Fitting a nanobody to a DUF5071 protein

How does a binder cover a helical surface where charged side chains lie among greasy ones? Burying hydrocarbon is favorable, but taking water from a charge is costly. The site studied here, on a DUF5071 domain-containing protein from Bacillaceae, poses that problem. All structures and outcomes below are model predictions, and none comes from an experiment.

Target: MPLLPSLLEWIQDMNWPISEEVAELLLTFPKEIVPLIKDVLATNDDVWKYWCLEILVKRLPKELRKEFKVDLIRLVERSTADEKLEELDEIAYEILQMT

Starting nanobody: EVQLVESGGGLVQPGGSLRLSCAASGISISNLALAWYRQAPGKGRELVAGIIVSGSTYYADSVKGRFTISRDNAKNTLYLQMNSLRPEDTAVYYCAAGYMSDTLEDLENPDEFEYWGQGTLVTVSS

In silico complex, binder last:
Amino acid sequence: MPLLPSLLEWIQDMNWPISEEVAELLLTFPKEIVPLIKDVLATNDDVWKYWCLEILVKRLPKELRKEFKVDLIRLVERSTADEKLEELDEIAYEILQMT
Amino acid sequence: EVQLVESGGGLVQPGGSLRLSCAASGISISNLALAWYRQAPGKGRELVAGIIVSGSTYYADSVKGRFTISRDNAKNTLYLQMNSLRPEDTAVYYCAAGYMSDTLEDLENPDEFEYWGQGTLVTVSS
């Protein structure tokens, strides 16, 4: 899906009116966005990481959320100061606790 | 730093009882999958009992009716009550905790657990 990485850029700032609609579109390709979200988590854009977790990862089927287990544990245990300021440790813990 | 510390092991005669404890620090056990594993000399680790994240419990067939797993969230402690002990229960017992383990299959896979204790020795012998 060559357009999916470009669409993911719209999640960087959820203040835009269409970002929720873009998130819903991305979620119709749940398997395909998993590696793209992992790429975001490897960046230094902590706001982008937060919204990918909050609006995409939390809404993925459980089996696909499990693919983020290692990433989420890193955030809980070893977030940087900037990641903690953006509450990435808190949202990662919330996702790990989802049933 | 997350730590799991087992206690309560020892030497006991066949038919006796022991209660193992696993005190957790650095993490809350409330929403974790929790397990007791054991390893006898010359054998691999095997699941003894576990609690999946939804709260359901599972037991190995060899211990059903004799062992009871439980947890006390207020004390952040996991327990294993072991009754009617047999010589084949002799092993080092380990507690383990992990995220997102929803099934018996998950409990049976040691790689599903991020945190492990150091073990406590239980010896059942005349």

Numbering is sequential along each chain, without an antibody scheme. Swaps are always in the binder, and each variant is built on and compared with the working design, the best so far.

Problem. Tyr58 in CDR2 has no steady target contact. Does Tyr58 to Leu matter?

Solution. Predicted affinity falls, and the binder cannot be placed reliably. The contacts do not explain why.

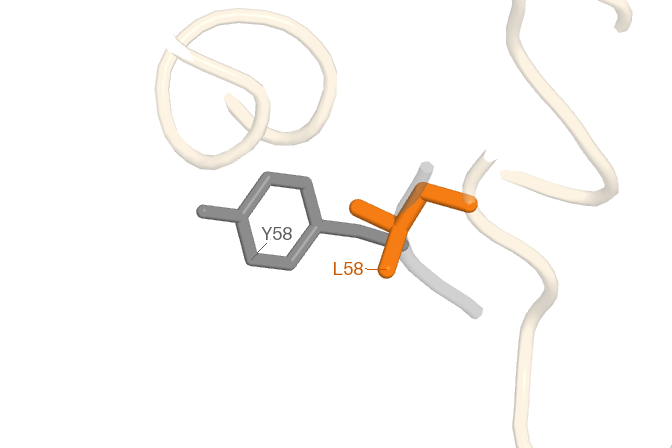
Tyr58 to Leu, with the old side chain gray and the new orange; target residues, blue in other close-ups, are too distant to appear. In every panel, a dashed line is a polar contact in that particular model; a bond that most other predictions lack is treated as absent in the text.

Problem. Asp106 in CDR3 forms a salt bridge with target Lys66. What does Asp106 to Glu do?

Solution. Predicted affinity rises, and Glu106 joins the working design. The bridge persists, and the extra methylene may let the carboxylate reach it more comfortably.

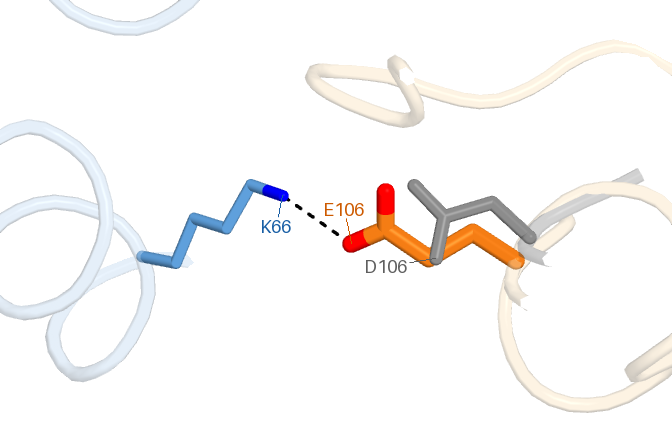
Asp106 to Glu beside target Lys66.

Problem. Glu112 in CDR3 holds target Lys69 by a salt bridge and a backbone hydrogen bond. How does Glu112 to Gln fare?

Solution. It comes out far behind in the prediction, with no dependable pose. An amide cannot form the ion pair, though that may be only part of the cost.

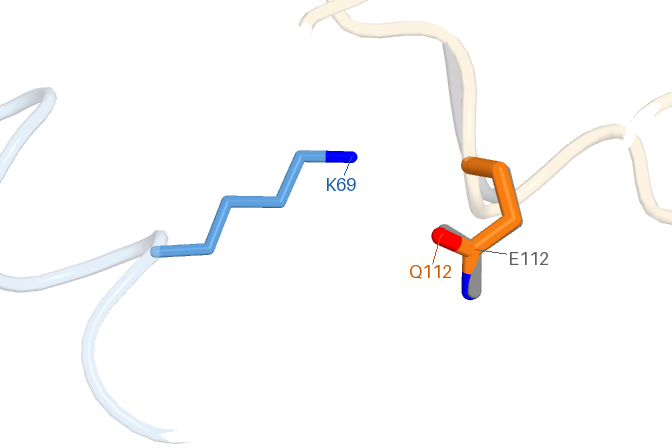
Glu112 to Gln, overlaid on the earlier pose, with target Lys69.

Problem. In CDR3, Asp102 pairs with target Lys62, while Glu114 pairs with target Lys69 and touches Ile73. What follows from Asp102 to Leu with Glu114 to Arg?

Solution. Predicted affinity is far lower, and the pose is uncertain. Removing acids and adding a cation probably suits these lysines poorly, but the swaps are not separated here.

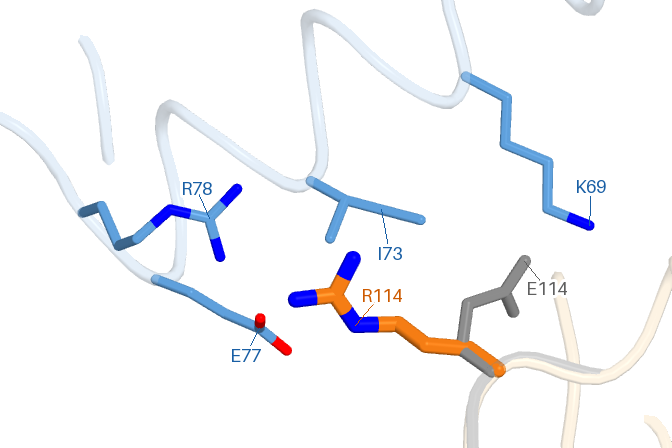
Glu114 to Arg, overlaid on the earlier pose, with target Lys69, Ile73, Glu77 and Arg78.

Problem. Met100 in CDR3 nestles against target Arg65, Lys66, Lys69 and Leu96. What about Met100 to Tyr?

Solution. The variant is a much poorer predicted binder, without a trustworthy pose. A rigid ring tipped with a hydroxyl may fit badly where flexible methionine lies.

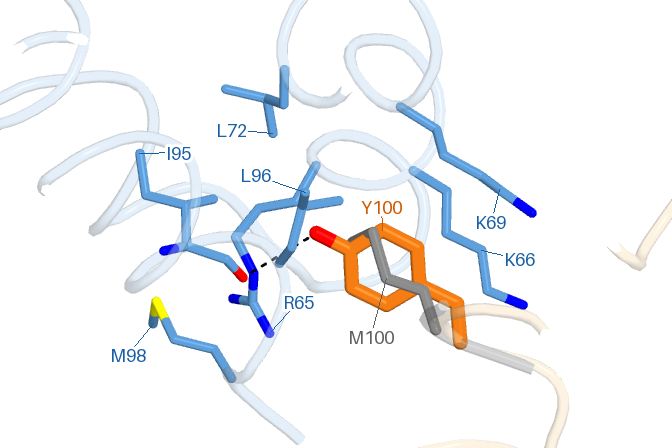
Met100 to Tyr among target Arg65, Lys66, Lys69 and Leu96.

Problem. Tyr115 in CDR3 hydrogen-bonds to target Glu77. How does Tyr115 to Val compare?

Solution. It underperforms in silico. Valine makes no lasting contact, so the missing hydrogen bond is a likely cause. Binder Asn31 also stops packing against target Gln97, although binder Ile27 now meets target Tyr93 and binder Met100 gains a backbone hydrogen bond to target Lys66.

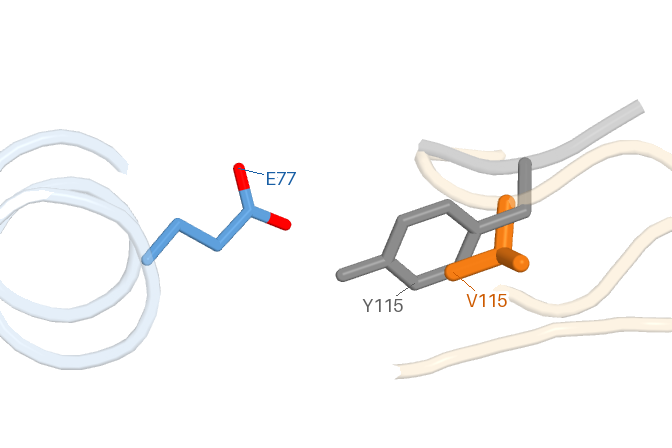
Tyr115 to Val beside target Glu77.

Problem. Met100 lies among the target's basic side chains and its Leu96. What happens with Met100 to Glu?

Solution. Predicted affinity falls sharply, and no clear pose emerges. The position probably faces the hydrocarbon stems of those basic residues, where burying a carboxylate is expensive.

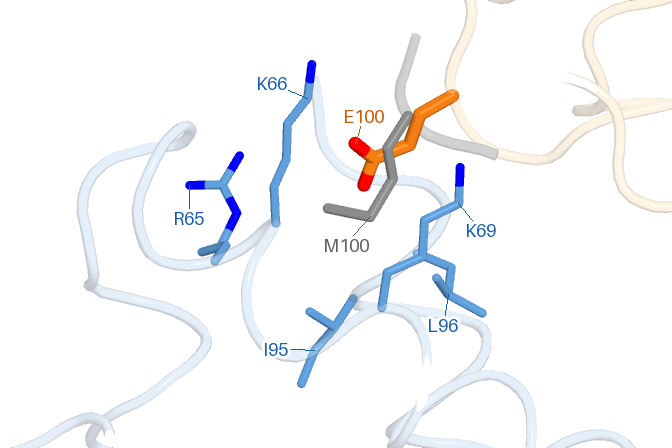
Met100 to Glu among target Arg65, Lys66, Lys69 and Leu96.

Problem. Met100 and Glu112 both engage target Lys69, by packing and ion pairing respectively. What do Met100 to Trp and Glu112 to Trp do together?

Solution. Predicted affinity is lower. Trp100 reaches further, to target Leu72 and Ile95, and hydrogen-bonds to the target backbone at Leu96 and Met98. Trp112 keeps the backbone bond but trades the salt bridge for packing, and binder Asn31 loses its packing against target Gln97. These losses may outweigh the added contacts.

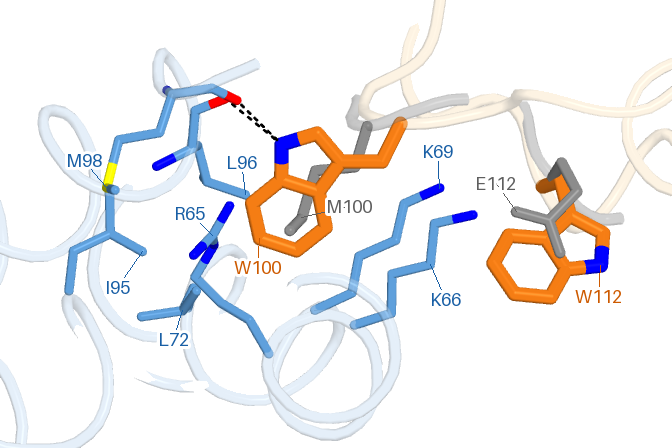
Met100 to Trp and Glu112 to Trp with target Lys69, Leu72, Ile95, Leu96 and Met98.

Problem. Ser101 in CDR3 only grazes target Lys69. Does Ser101 to Ile change anything?

Solution. The variant comes out ahead in the prediction and becomes the working design. Ile101 has no steady target partner, so contacts leave the gain unexplained; its branched side chain might restrain the loop.

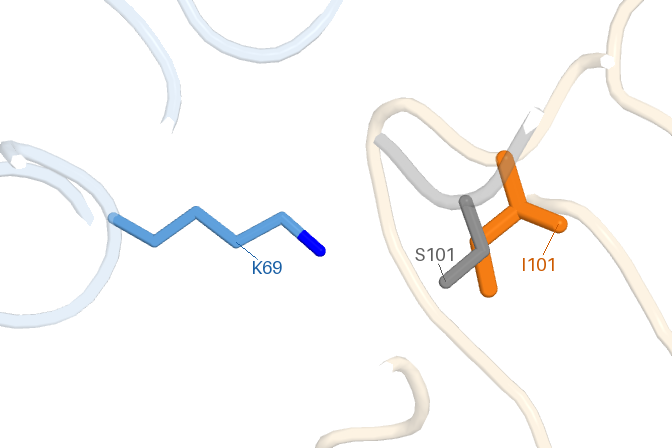
Ser101 to Ile near target Lys69.

Problem. Ile52 in CDR2 makes no consistent contact, while Glu114 rests against target Lys69 and Ile73, pairing with the lysine. What comes of Ile52 to Leu with Glu114 to Asp?

Solution. The pair outperforms in silico, and both swaps are kept. Asp114 retains those contacts, while binder Glu112 loses its bridge to target Lys69 and now pairs with Lys66. The shorter acid may arrange the charges better, but neither swap can be credited alone.

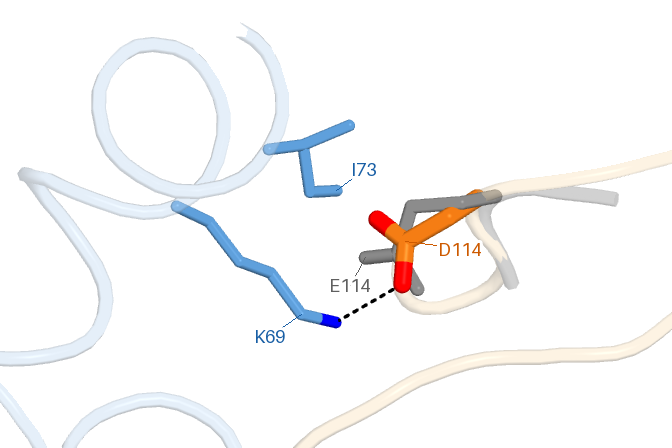
Glu114 to Asp beside target Lys69 and Ile73.

Problem. Met100 now touches target Arg65, Lys66, Lys69, Ile95 and Leu96, with a backbone hydrogen bond to Lys62. How does Met100 to Phe do?

Solution. It is a poorer predicted binder. The backbone bond survives, but contact with target Arg65 and Ile95 goes, suggesting that the flat ring follows this surface less closely.

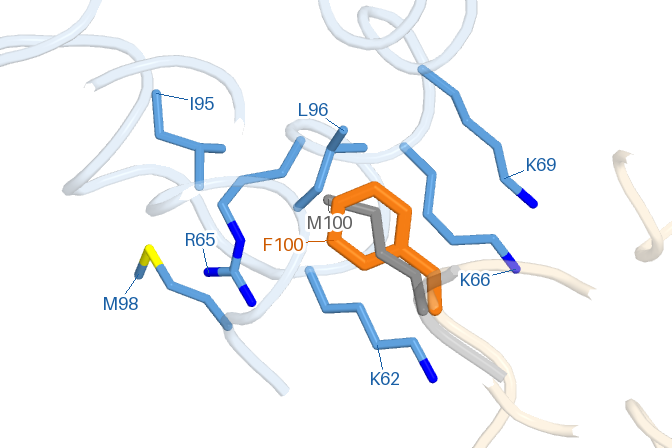
Met100 to Phe among target Lys62, Arg65, Ile95 and Leu96.

Problem. Tyr99 in CDR3 lies against target Ile73, Tyr93 and Leu96, Glu112 pairs with target Lys66, and both make backbone hydrogen bonds to target Lys69. What of Tyr99 to Asp with Glu112 to His?

Solution. Predicted affinity falls steeply, leaving the binder's placement unclear. Losing the aromatic cover, the ion pair or both could be responsible.

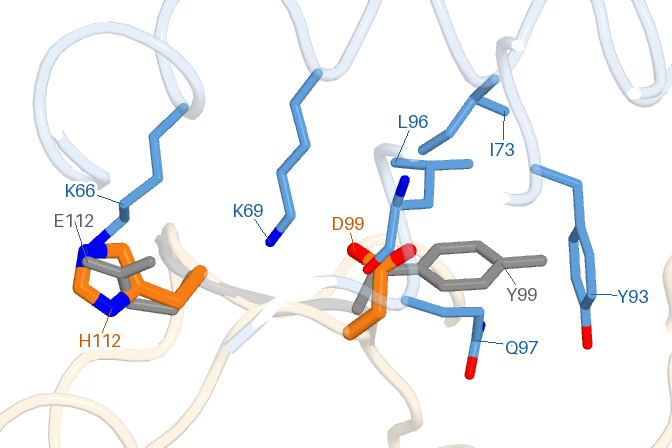
Tyr99 to Asp and Glu112 to His, overlaid on the earlier pose, with target Lys66, Lys69, Ile73, Tyr93 and Leu96.

Problem. Asn31 in CDR1 touches target Gln97, and Ile101 has no regular partner. How do Asn31 to Tyr and Ile101 to Tyr fare?

Solution. They underperform heavily in silico. Tyr31 meets target Tyr93 and Gln97, Tyr101 brushes target Lys62 and Lys69, and binder Asp102 adds packing against target Lys62. Nothing in these contacts accounts for the drop.

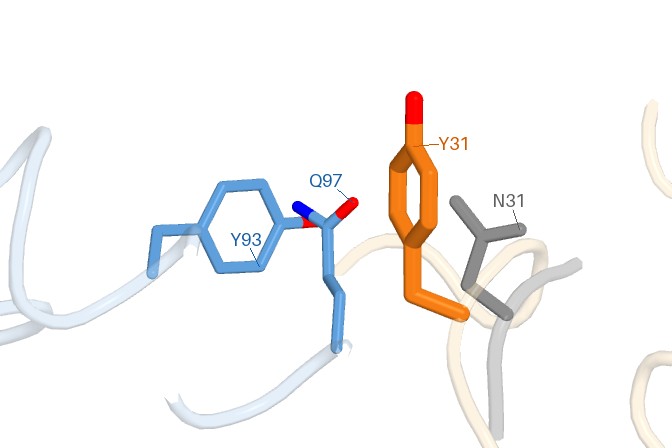
Asn31 to Tyr beside target Tyr93 and Gln97.

Problem. Met100 spans from the target's lysines to its Ile95 and Leu96. What does Met100 to Val do?

Solution. Predicted affinity is much lower. Val100 touches only target Lys62 and Lys66, and binder Asp114 stops packing against target Lys69. Valine seems too short to reach the hydrophobic residues.

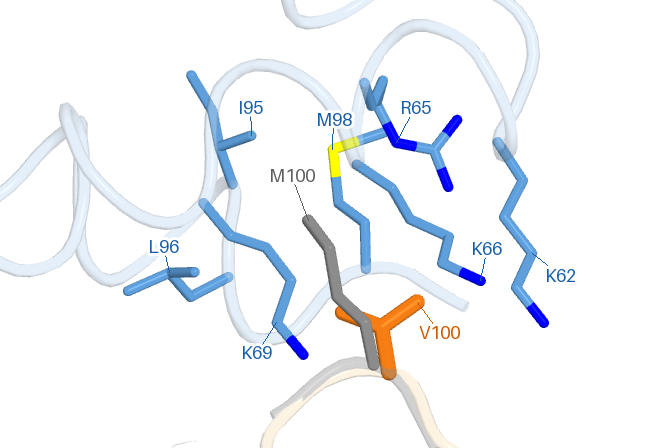
Met100 to Val among target Lys62, Lys66, Ile95 and Leu96.

Problem. Met100 and Asp114 both lean on target Lys69, the acid also forming a salt bridge. What results from Met100 to Ile with Asp114 to Ile?

Solution. The variant lands far behind in the prediction, its pose unresolved. Branching near the backbone at position 100 and the missing charge at 114 are both plausible causes.

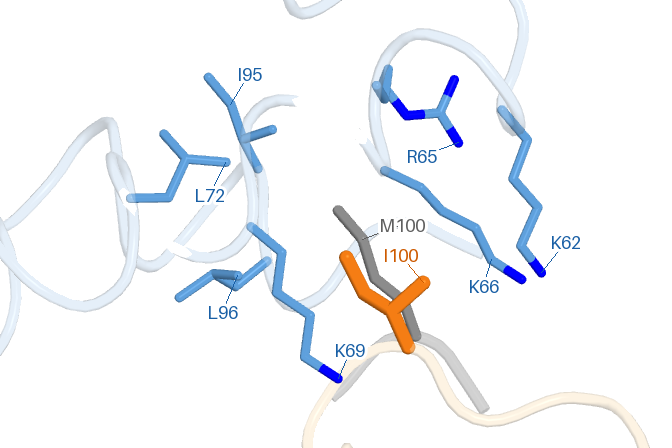
Met100 to Ile among target Arg65, Lys69, Ile95 and Leu96.

Problem. Tyr99 and Met100 together cover target Ile73, Tyr93, Ile95 and Leu96. How does Tyr99 to Val with Met100 to Glu compare?

Solution. This is a far poorer predicted binder, with no credible placement. Glu100 was already very costly alone, so the share owed to Val99 is unknown.

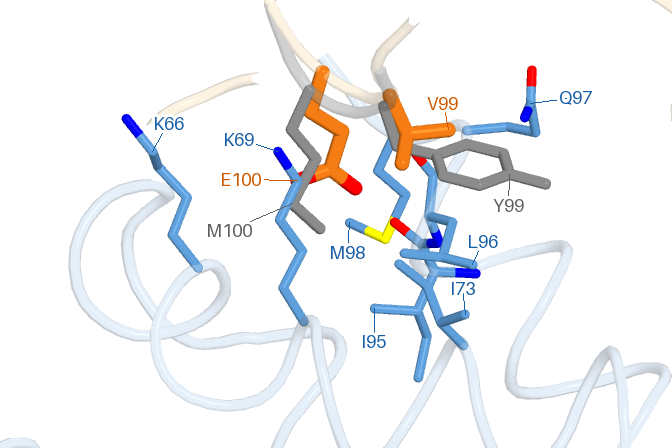
Tyr99 to Val and Met100 to Glu, overlaid on the earlier pose, with target Lys69, Ile73, Ile95 and Leu96.

Problem. Asp102 forms a salt bridge with target Lys62. What is the effect of Asp102 to Ile?

Solution. Predicted affinity falls. Ile102 rests against the same lysine, but packing apparently does not replace the ion pair.

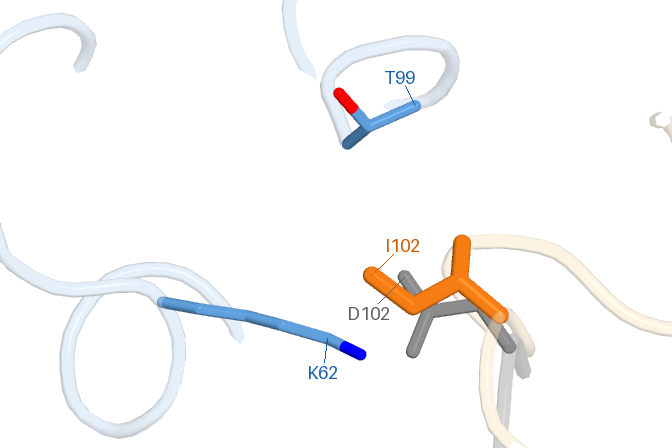
Asp102 to Ile near target Lys62 and Thr99.

The best design carries Ile52 to Leu, Ser101 to Ile, Asp106 to Glu and Glu114 to Asp. Its predicted affinity is far higher than that of the start, and its interface is modelled with moderate confidence.

Final nanobody: EVQLVESGGGLVQPGGSLRLSCAASGISISNLALAWYRQAPGKGRELVAGILVSGSTYYADSVKGRFTISRDNAKNTLYLQMNSLRPEDTAVYYCAAGYMIDTLEELENPDEFDYWGQGTLVTVSS

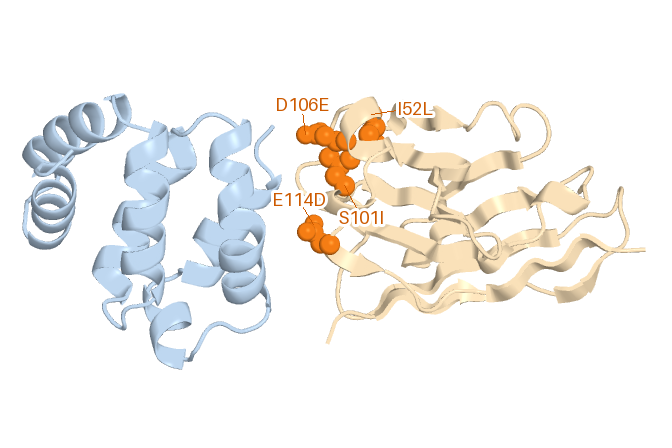
The final complex, target pale blue and binder pale orange, with side chains that differ from the start as orange spheres.

The predictions favor a CDR3 with a hydrophobic center and an acidic rim. Binder Tyr99 covers target Ile73, Tyr93 and Leu96, while slender, flexible Met100 reaches past the target's lysine stems to its Ile95 and beats every replacement tried. Binder Asp102, Glu106, Glu112 and Asp114 meet the target's Lys62, Lys66 and Lys69, with the longer acid preferred at 106 despite nearby target Glu63. Binder Tyr115 supplies a hydrogen bond to target Glu77, and binder Asn31 touches target Gln97.

The predictions also favor binder Tyr58 and Ile101, although neither makes steady contact. They argue against removing the acids, placing a short, charged or aromatic side chain at position 100, and adding bulk merely to gain contacts.